Scientist: How does a minibinder cover greasy side chains while also satisfying exposed backbone and nearby positive charges? This site on a putative Holliday junction resolvase from Micromonosporaceae presents all three.

The target is: MSHYAAGRRFEWACRDDLADNGYIVIRAAGSKGDAKVDLIAIKPGQLLFIQCKSTAGALGPAEWDRLVEVSAMVGAIPVLAAKGGRGQGIQYTRLLGPKKPRARVQDVKPFLLDEVGAAA

The starting binder is: MIEIDFSNLNEEKVAEDGDKEVRFKVISRDEKGTLTLRLEDENGNSLEVEGSSPKDIENMKEFIQFMVDNFPQ

Predicted starting complex, target first:
Amino acid sequence: MSHYAAGRRFEWACRDDLADNGYIVIRAAGSKGDAKVDLIAIKPGQLLFIQCKSTAGALGPAEWDRLVEVSAMVGAIPVLAAKGGRGQGIQYTRLLGPKKPRARVQDVKPFLLDEVGAAA
Amino acid sequence: MIEIDFSNLNEEKVAEDGDKEVRFKVISRDEKGTLTLRLEDENGNSLEVEGSSPKDIENMKEFIQFMVDNFPQ
Repeated sequence: MSHYAAGRRFEWACRDDLADNGYIVIRAAGSKGDAKVDLIAIKPGQLLFIQCKSTAGALGPAEWDRLVEVSAMVGAIPVLAAKGGRGQGIQYTRLLGPKKPRARVQDVKPFLLDEVGAAA
Repeated sequence: MIEIDFSNLNEEKVAEDGDKEVRFKVISRDEKGTLTLRLEDENGNSLEVEGSSPKDIENMKEFIQFMVDNFPQ
């Protein structure tokens, strides 16, 4: 199975998980330029721009910074979706600012899908 | 809800509500029926989304409506 096929499969899992948590989800097709958004998810009052990484690796600086930048242009929350451990589901991380090039700890926090108390 | 029409290829449409607007264009439709939509702001920033199922199409319309309601300055 190619990396492309595995990445698409994880992206579909993210789409399904977000939909199960009350989001309307749209697949982003490759955009012209350097923005790499995989999924767009919306709830009343909330917009997520999501990049899906099937491996729990870090986004590179270019992809990280561009996701943060594009999200800020439209008031979206930039989110990294990564595959959790076996049986652990998808781990969502909110990016709070640009990637720090020499830091081991980055400005992030866990992003919890708020399916119960969301502004529905 | 704004009436949103995806039938015309490569024709720019404007979705608007009050003083807010989003410009969009269907830029491709493949043989499987997959639609690719491009949204563009006045600064040349663009985003492309795609969908093929009837639910995908509904979601794309919901997205445009959401963007009109929340279009940034």

Colleague: The design lays its fourth strand alongside the target's backbone and rests its helix on a hydrophobic patch. All structures and binding outcomes here are computational estimates, and none has been measured.

Scientist: What does E50Y do on that strand? The binder's Glu50 has a backbone hydrogen bond and a salt bridge to target Arg27, and touches Ala29.

Colleague: It is predicted to be neutral, so the parent sequence, our best so far, stays. Tyrosine keeps the backbone bond, adds another hydrogen bond to Arg27 and reaches target Ala28, perhaps offsetting the lost salt bridge.

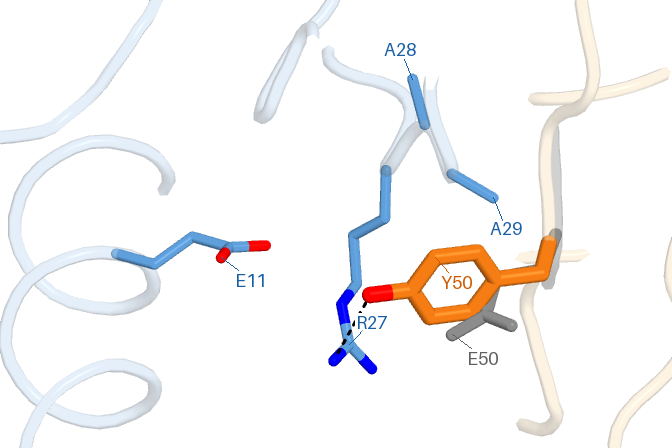
E50Y near target Arg27, Ala28 and Ala29, with the old side chain gray, the new one orange and target residues blue. Here and below, any dashes link polar atoms that lie close in one sampled model; the text counts only contacts that most of the models share.

Scientist: And N59V, in the helix? Asn59 touches target Ile24 and hydrogen-bonds to the backbone of Val25.

Colleague: Predicted affinity is far lower, with no reliable bound arrangement. Valine's side chain cannot make that bond, and its branched shape may suit the helix poorly.

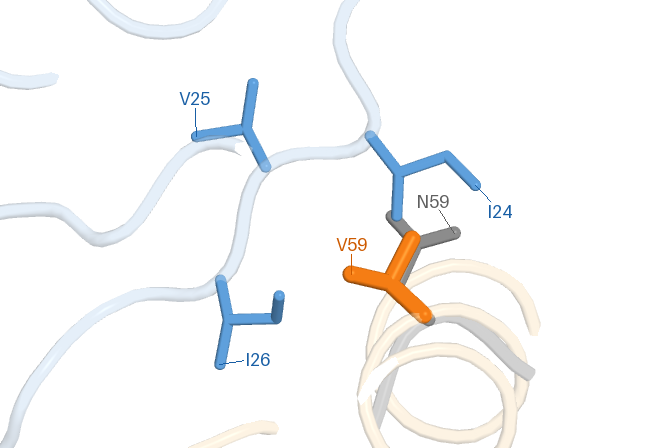
N59V overlaid on the parent's pose, beside target Ile24, Val25 and Ile26.

Scientist: What about N45R, where the strand's Asn45 just grazes target Met73?

Colleague: That replacement is predicted to be neutral. Arginine rests against Met73, but this contact apparently adds little.

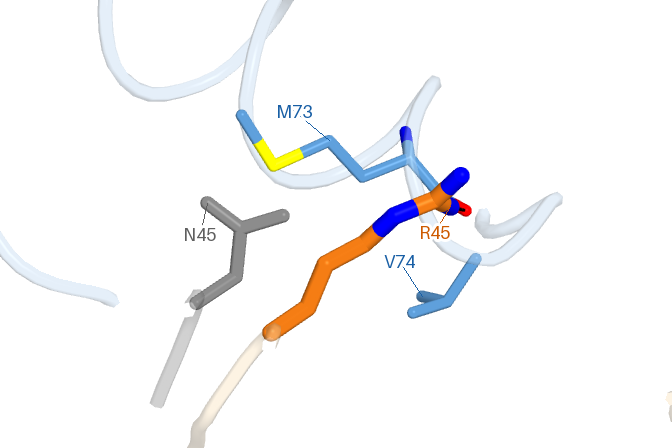
N45R beside target Met73 and Val74.

Scientist: Suppose V49Q and F66L come together. Val49, on the strand, contacts target Ile26, while Phe66, in the helix, meets target Ile42, Gln46 and Leu47.

Colleague: The pair is predicted to be strongly deleterious, and no convincing complex emerges. Both may weaken hydrophobic packing, though this trial cannot separate them.

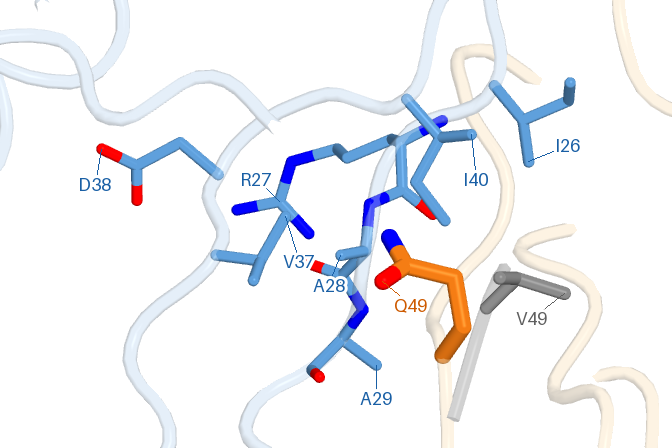
V49Q overlaid on the parent's pose, near target Ile26, Ala28 and Ile40.

Scientist: What if V49Y alone changes that contact with Ile26?

Colleague: Predicted affinity is much lower, and the binder's placement is uncertain. An aromatic ring may be too bulky where valine fits.

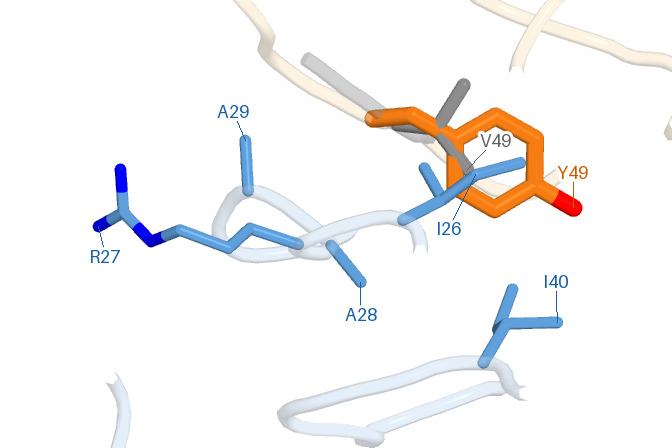
V49Y near target Ile26, Ala28 and Ile40.

Scientist: How does E48K fare? The strand's Glu48 lies against target Ala29, their backbones hydrogen-bonded.

Colleague: It is predicted to be deleterious. There is no dependable pose to inspect, but a positive charge might be unwelcome near target Lys32.

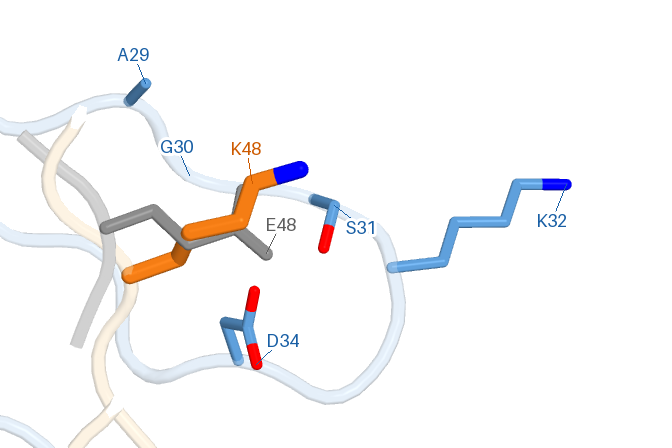
E48K beside target Ala29, Gly30, Ser31 and Lys32.

Scientist: Take L47R with N59Y. The strand's Leu47 contacts target Ile40 and Phe49, and Asn59 bonds to target Val25.

Colleague: Together they give far lower predicted affinity and no trustworthy pose. Burying arginine's charge or crowding the target's backbone with tyrosine could each be responsible.

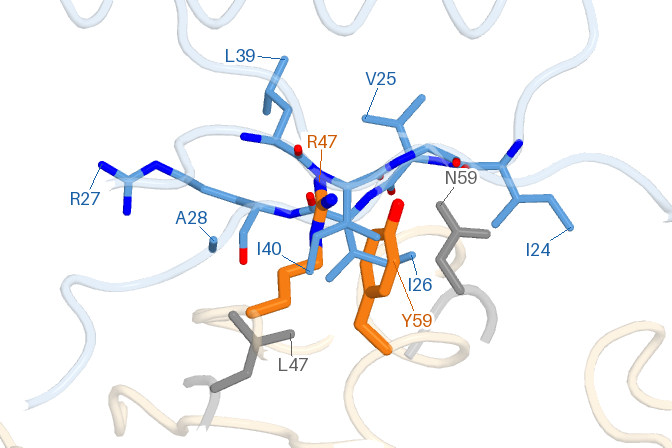
L47R and N59Y overlaid on the parent's pose, near target Ile24, Val25 and Ile40.

Scientist: What happens with F66M, where the ring sits against target Ile42, Gln46 and Leu47?

Colleague: Predicted affinity is lower, and the new contacts are unresolved. Methionine is also hydrophobic, so the ring's broad, flat shape probably matters.

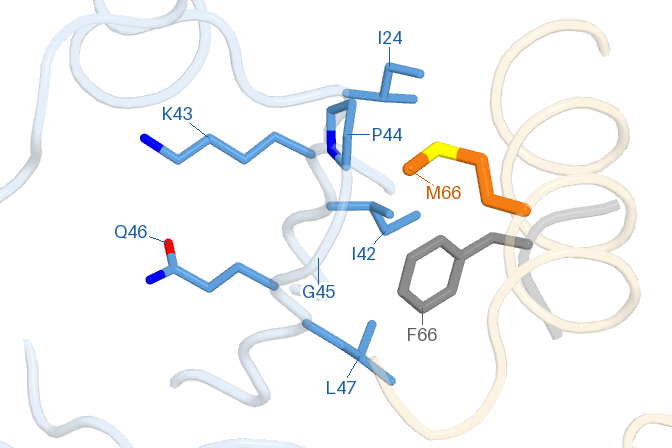
F66M near target Ile42, Gln46 and Leu47.

Scientist: And F66L by itself, on the same patch?

Colleague: It is predicted to be strongly deleterious, again without a clear pose. Leucine may mimic the ring's reach less well than flexible methionine. This replacement could account for the earlier paired result, leaving the effect of V49Q unknown.

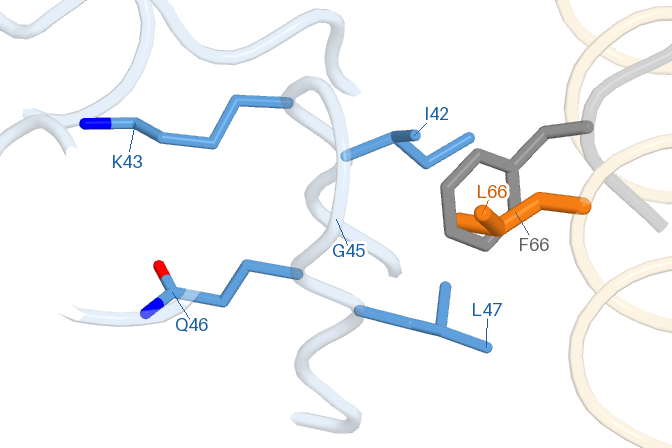
F66L near target Ile42, Gln46 and Leu47.

Scientist: Consider E48Q with E62A. Glu48 pairs with target Ala29, and the helix's Glu62 leans on target Ile24.

Colleague: The combination is predicted to be neutral. Glutamine preserves the backbone pairing and alanine still touches Ile24, suggesting that neither negative charge is essential.

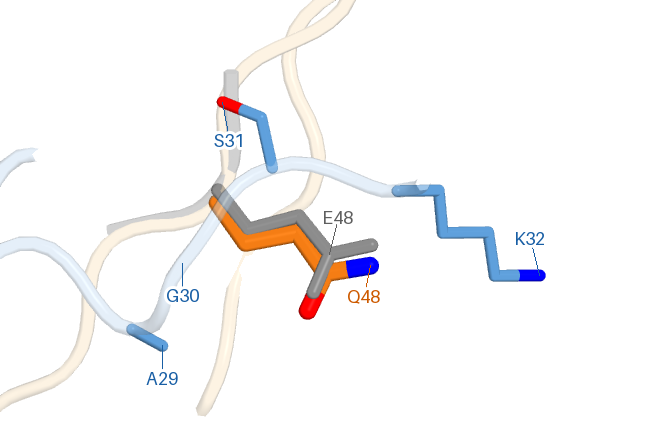
E48Q beside target Ala29, Gly30, Ser31 and Lys32.

Scientist: What of E48D with N59T, at the residues bonded to target Ala29 and Val25?

Colleague: Predicted affinity is lower, with no well-defined complex. Aspartate generally suits strands poorly, and threonine may not reach Val25, but neither effect is isolated.

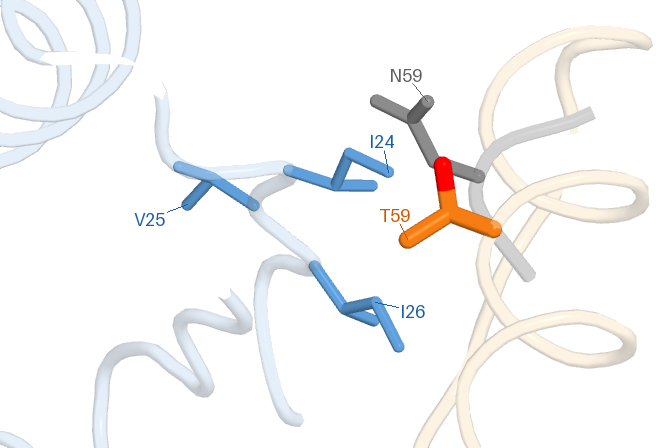
N59T beside target Ile24, Val25 and Ile26.

Scientist: How about D56E? Asp56, in the helix, makes no consistent contact with the target.

Colleague: It is predicted to be beneficial and enters the parent sequence. Glu56 forms salt bridges with target Arg15 and Arg27. Its extra methylene probably brings the same charge within reach of both.

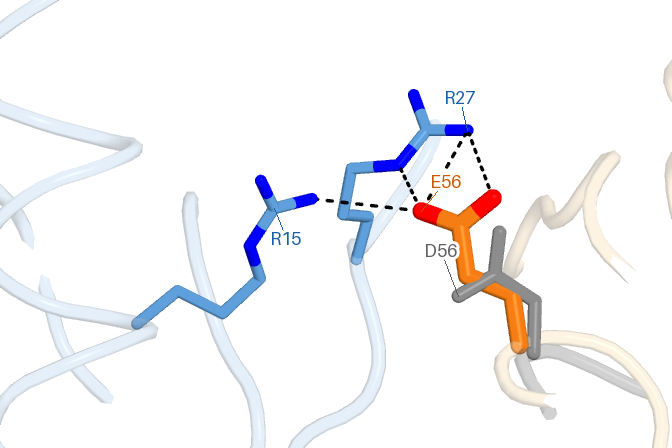
D56E with target Arg15 and Arg27.

Scientist: On that new parent, what does N59D do where Asn59 meets target Ile24 and Val25?

Colleague: It is predicted to be deleterious. Aspartate still touches Ile24 but loses the Val25 bond, plausibly because it lacks asparagine's hydrogen-bond donor. Target Arg27 also loses its packing with Glu50 and its salt bridge to Glu56. Binder Asp41, Leu47 and Val49 gain contacts with target Met73, Val37 and Ala28, respectively, apparently without compensating.

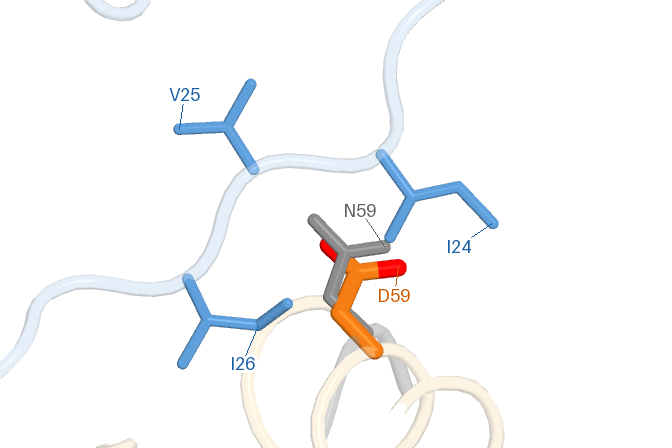
N59D beside target Ile24, Val25 and Ile26.

Scientist: And P54E? Pro54, early in the helix, has no regular partner on the target.

Colleague: Predicted affinity is about the same. Glutamate finds no partner either, which likely explains why.

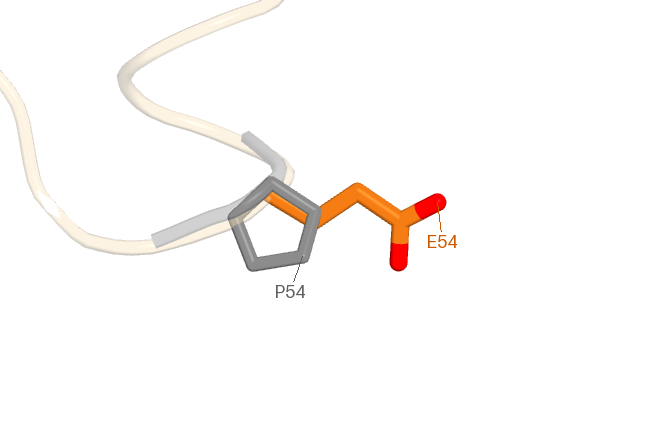
P54E, with no target residue close enough to show.

Scientist: What about M1Q with D69H? Neither Met1, in the terminal loop, nor Asp69, in the helix, steadily touches the target.

Colleague: Predicted affinity is higher, and both join the parent sequence. Neither new residue steadily touches the target, so contacts do not explain the gain, and neither can take individual credit.

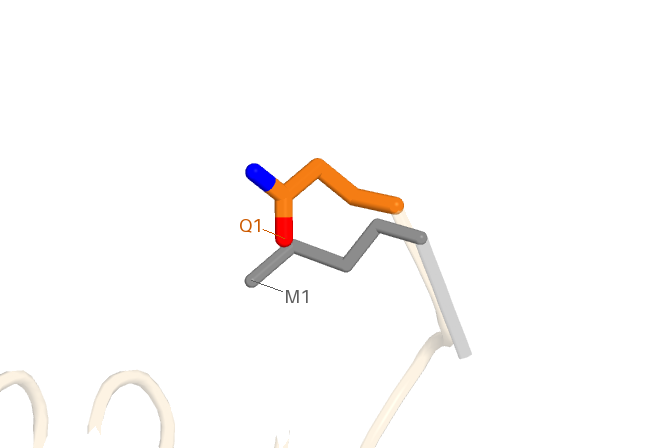
M1Q, with no target residue close enough to show.

Scientist: How does S46T compare? Ser46, on the strand, only brushes target Lys32.

Colleague: The replacement is predicted to be neutral. Threonine has no persistent contact, suggesting that the brush with Lys32 matters little.

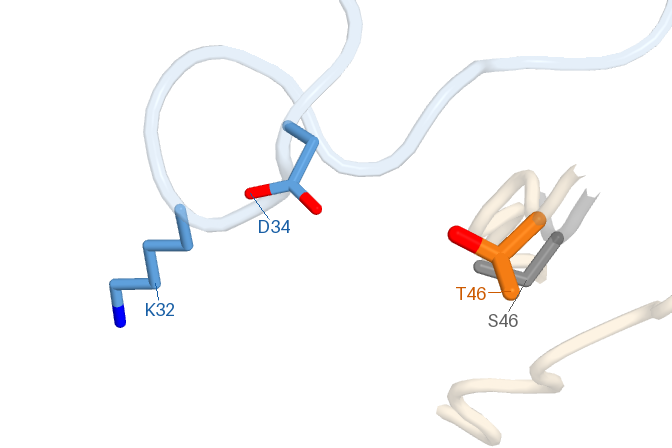
S46T near target Lys32 and Asp34.

Scientist: Suppose N59D comes with E62K. Both original helix residues touch target Ile24, and Asn59 bonds to Val25.

Colleague: This pair is predicted to be neutral and is not kept. Both still touch Ile24, the Val25 bond is absent, and binder Met67 gains contact with target Leu47. Lys62 might offset the charge of Asp59 a helical turn away, although the parent has also changed since N59D alone. Losing that bond therefore seems tolerable in some settings.

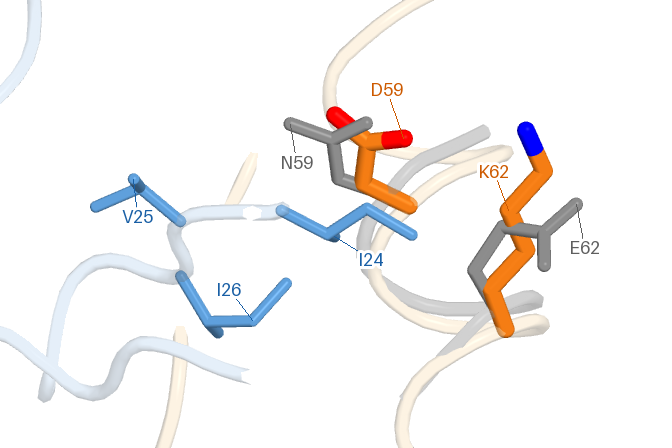
N59D and E62K beside target Ile24, Val25 and Ile26.

Scientist: Which design comes out best overall?

Colleague: The one carrying M1Q, D56E and D69H. Its predicted affinity is far higher than the starting design's, with moderate confidence in the modelled interface.

Its sequence is: QIEIDFSNLNEEKVAEDGDKEVRFKVISRDEKGTLTLRLEDENGNSLEVEGSSPKEIENMKEFIQFMVHNFPQ

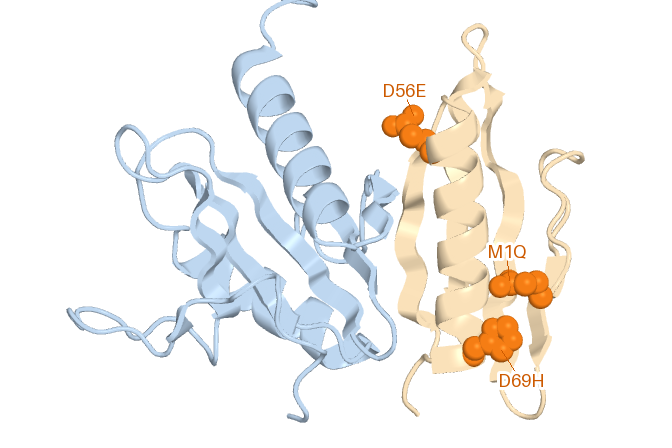
The final complex, with the target pale blue, the binder pale orange and the M1Q, D56E and D69H side chains as orange spheres.

Scientist: So what does this target want from a binder?

Colleague: The predictions favor a strand whose positions 48 and 50 pair with the target's backbone at Arg27, Ala29 and Gly30. Those side chains have some freedom: tyrosine is tolerated at 50, as is glutamine at 48 alongside E62A.

They also favor closely fitted hydrophobic residues, with compact Val49 on target Ile26 and aromatic Phe66 on target Ile42 and Leu47. The binder's own Leu47 and Phe63 complete this surface around target Ile40, though neither is varied alone. Among polar residues, they favor Asn59 for bonding to the target's Val25 backbone, and Glu56 for reaching target Arg15 and Arg27.

They argue against tyrosine at 49, leucine or methionine at 66, lysine at 48, and valine or an unaccompanied aspartate at 59. Arginine at 47 is also suspect, though that evidence comes only from a paired trial.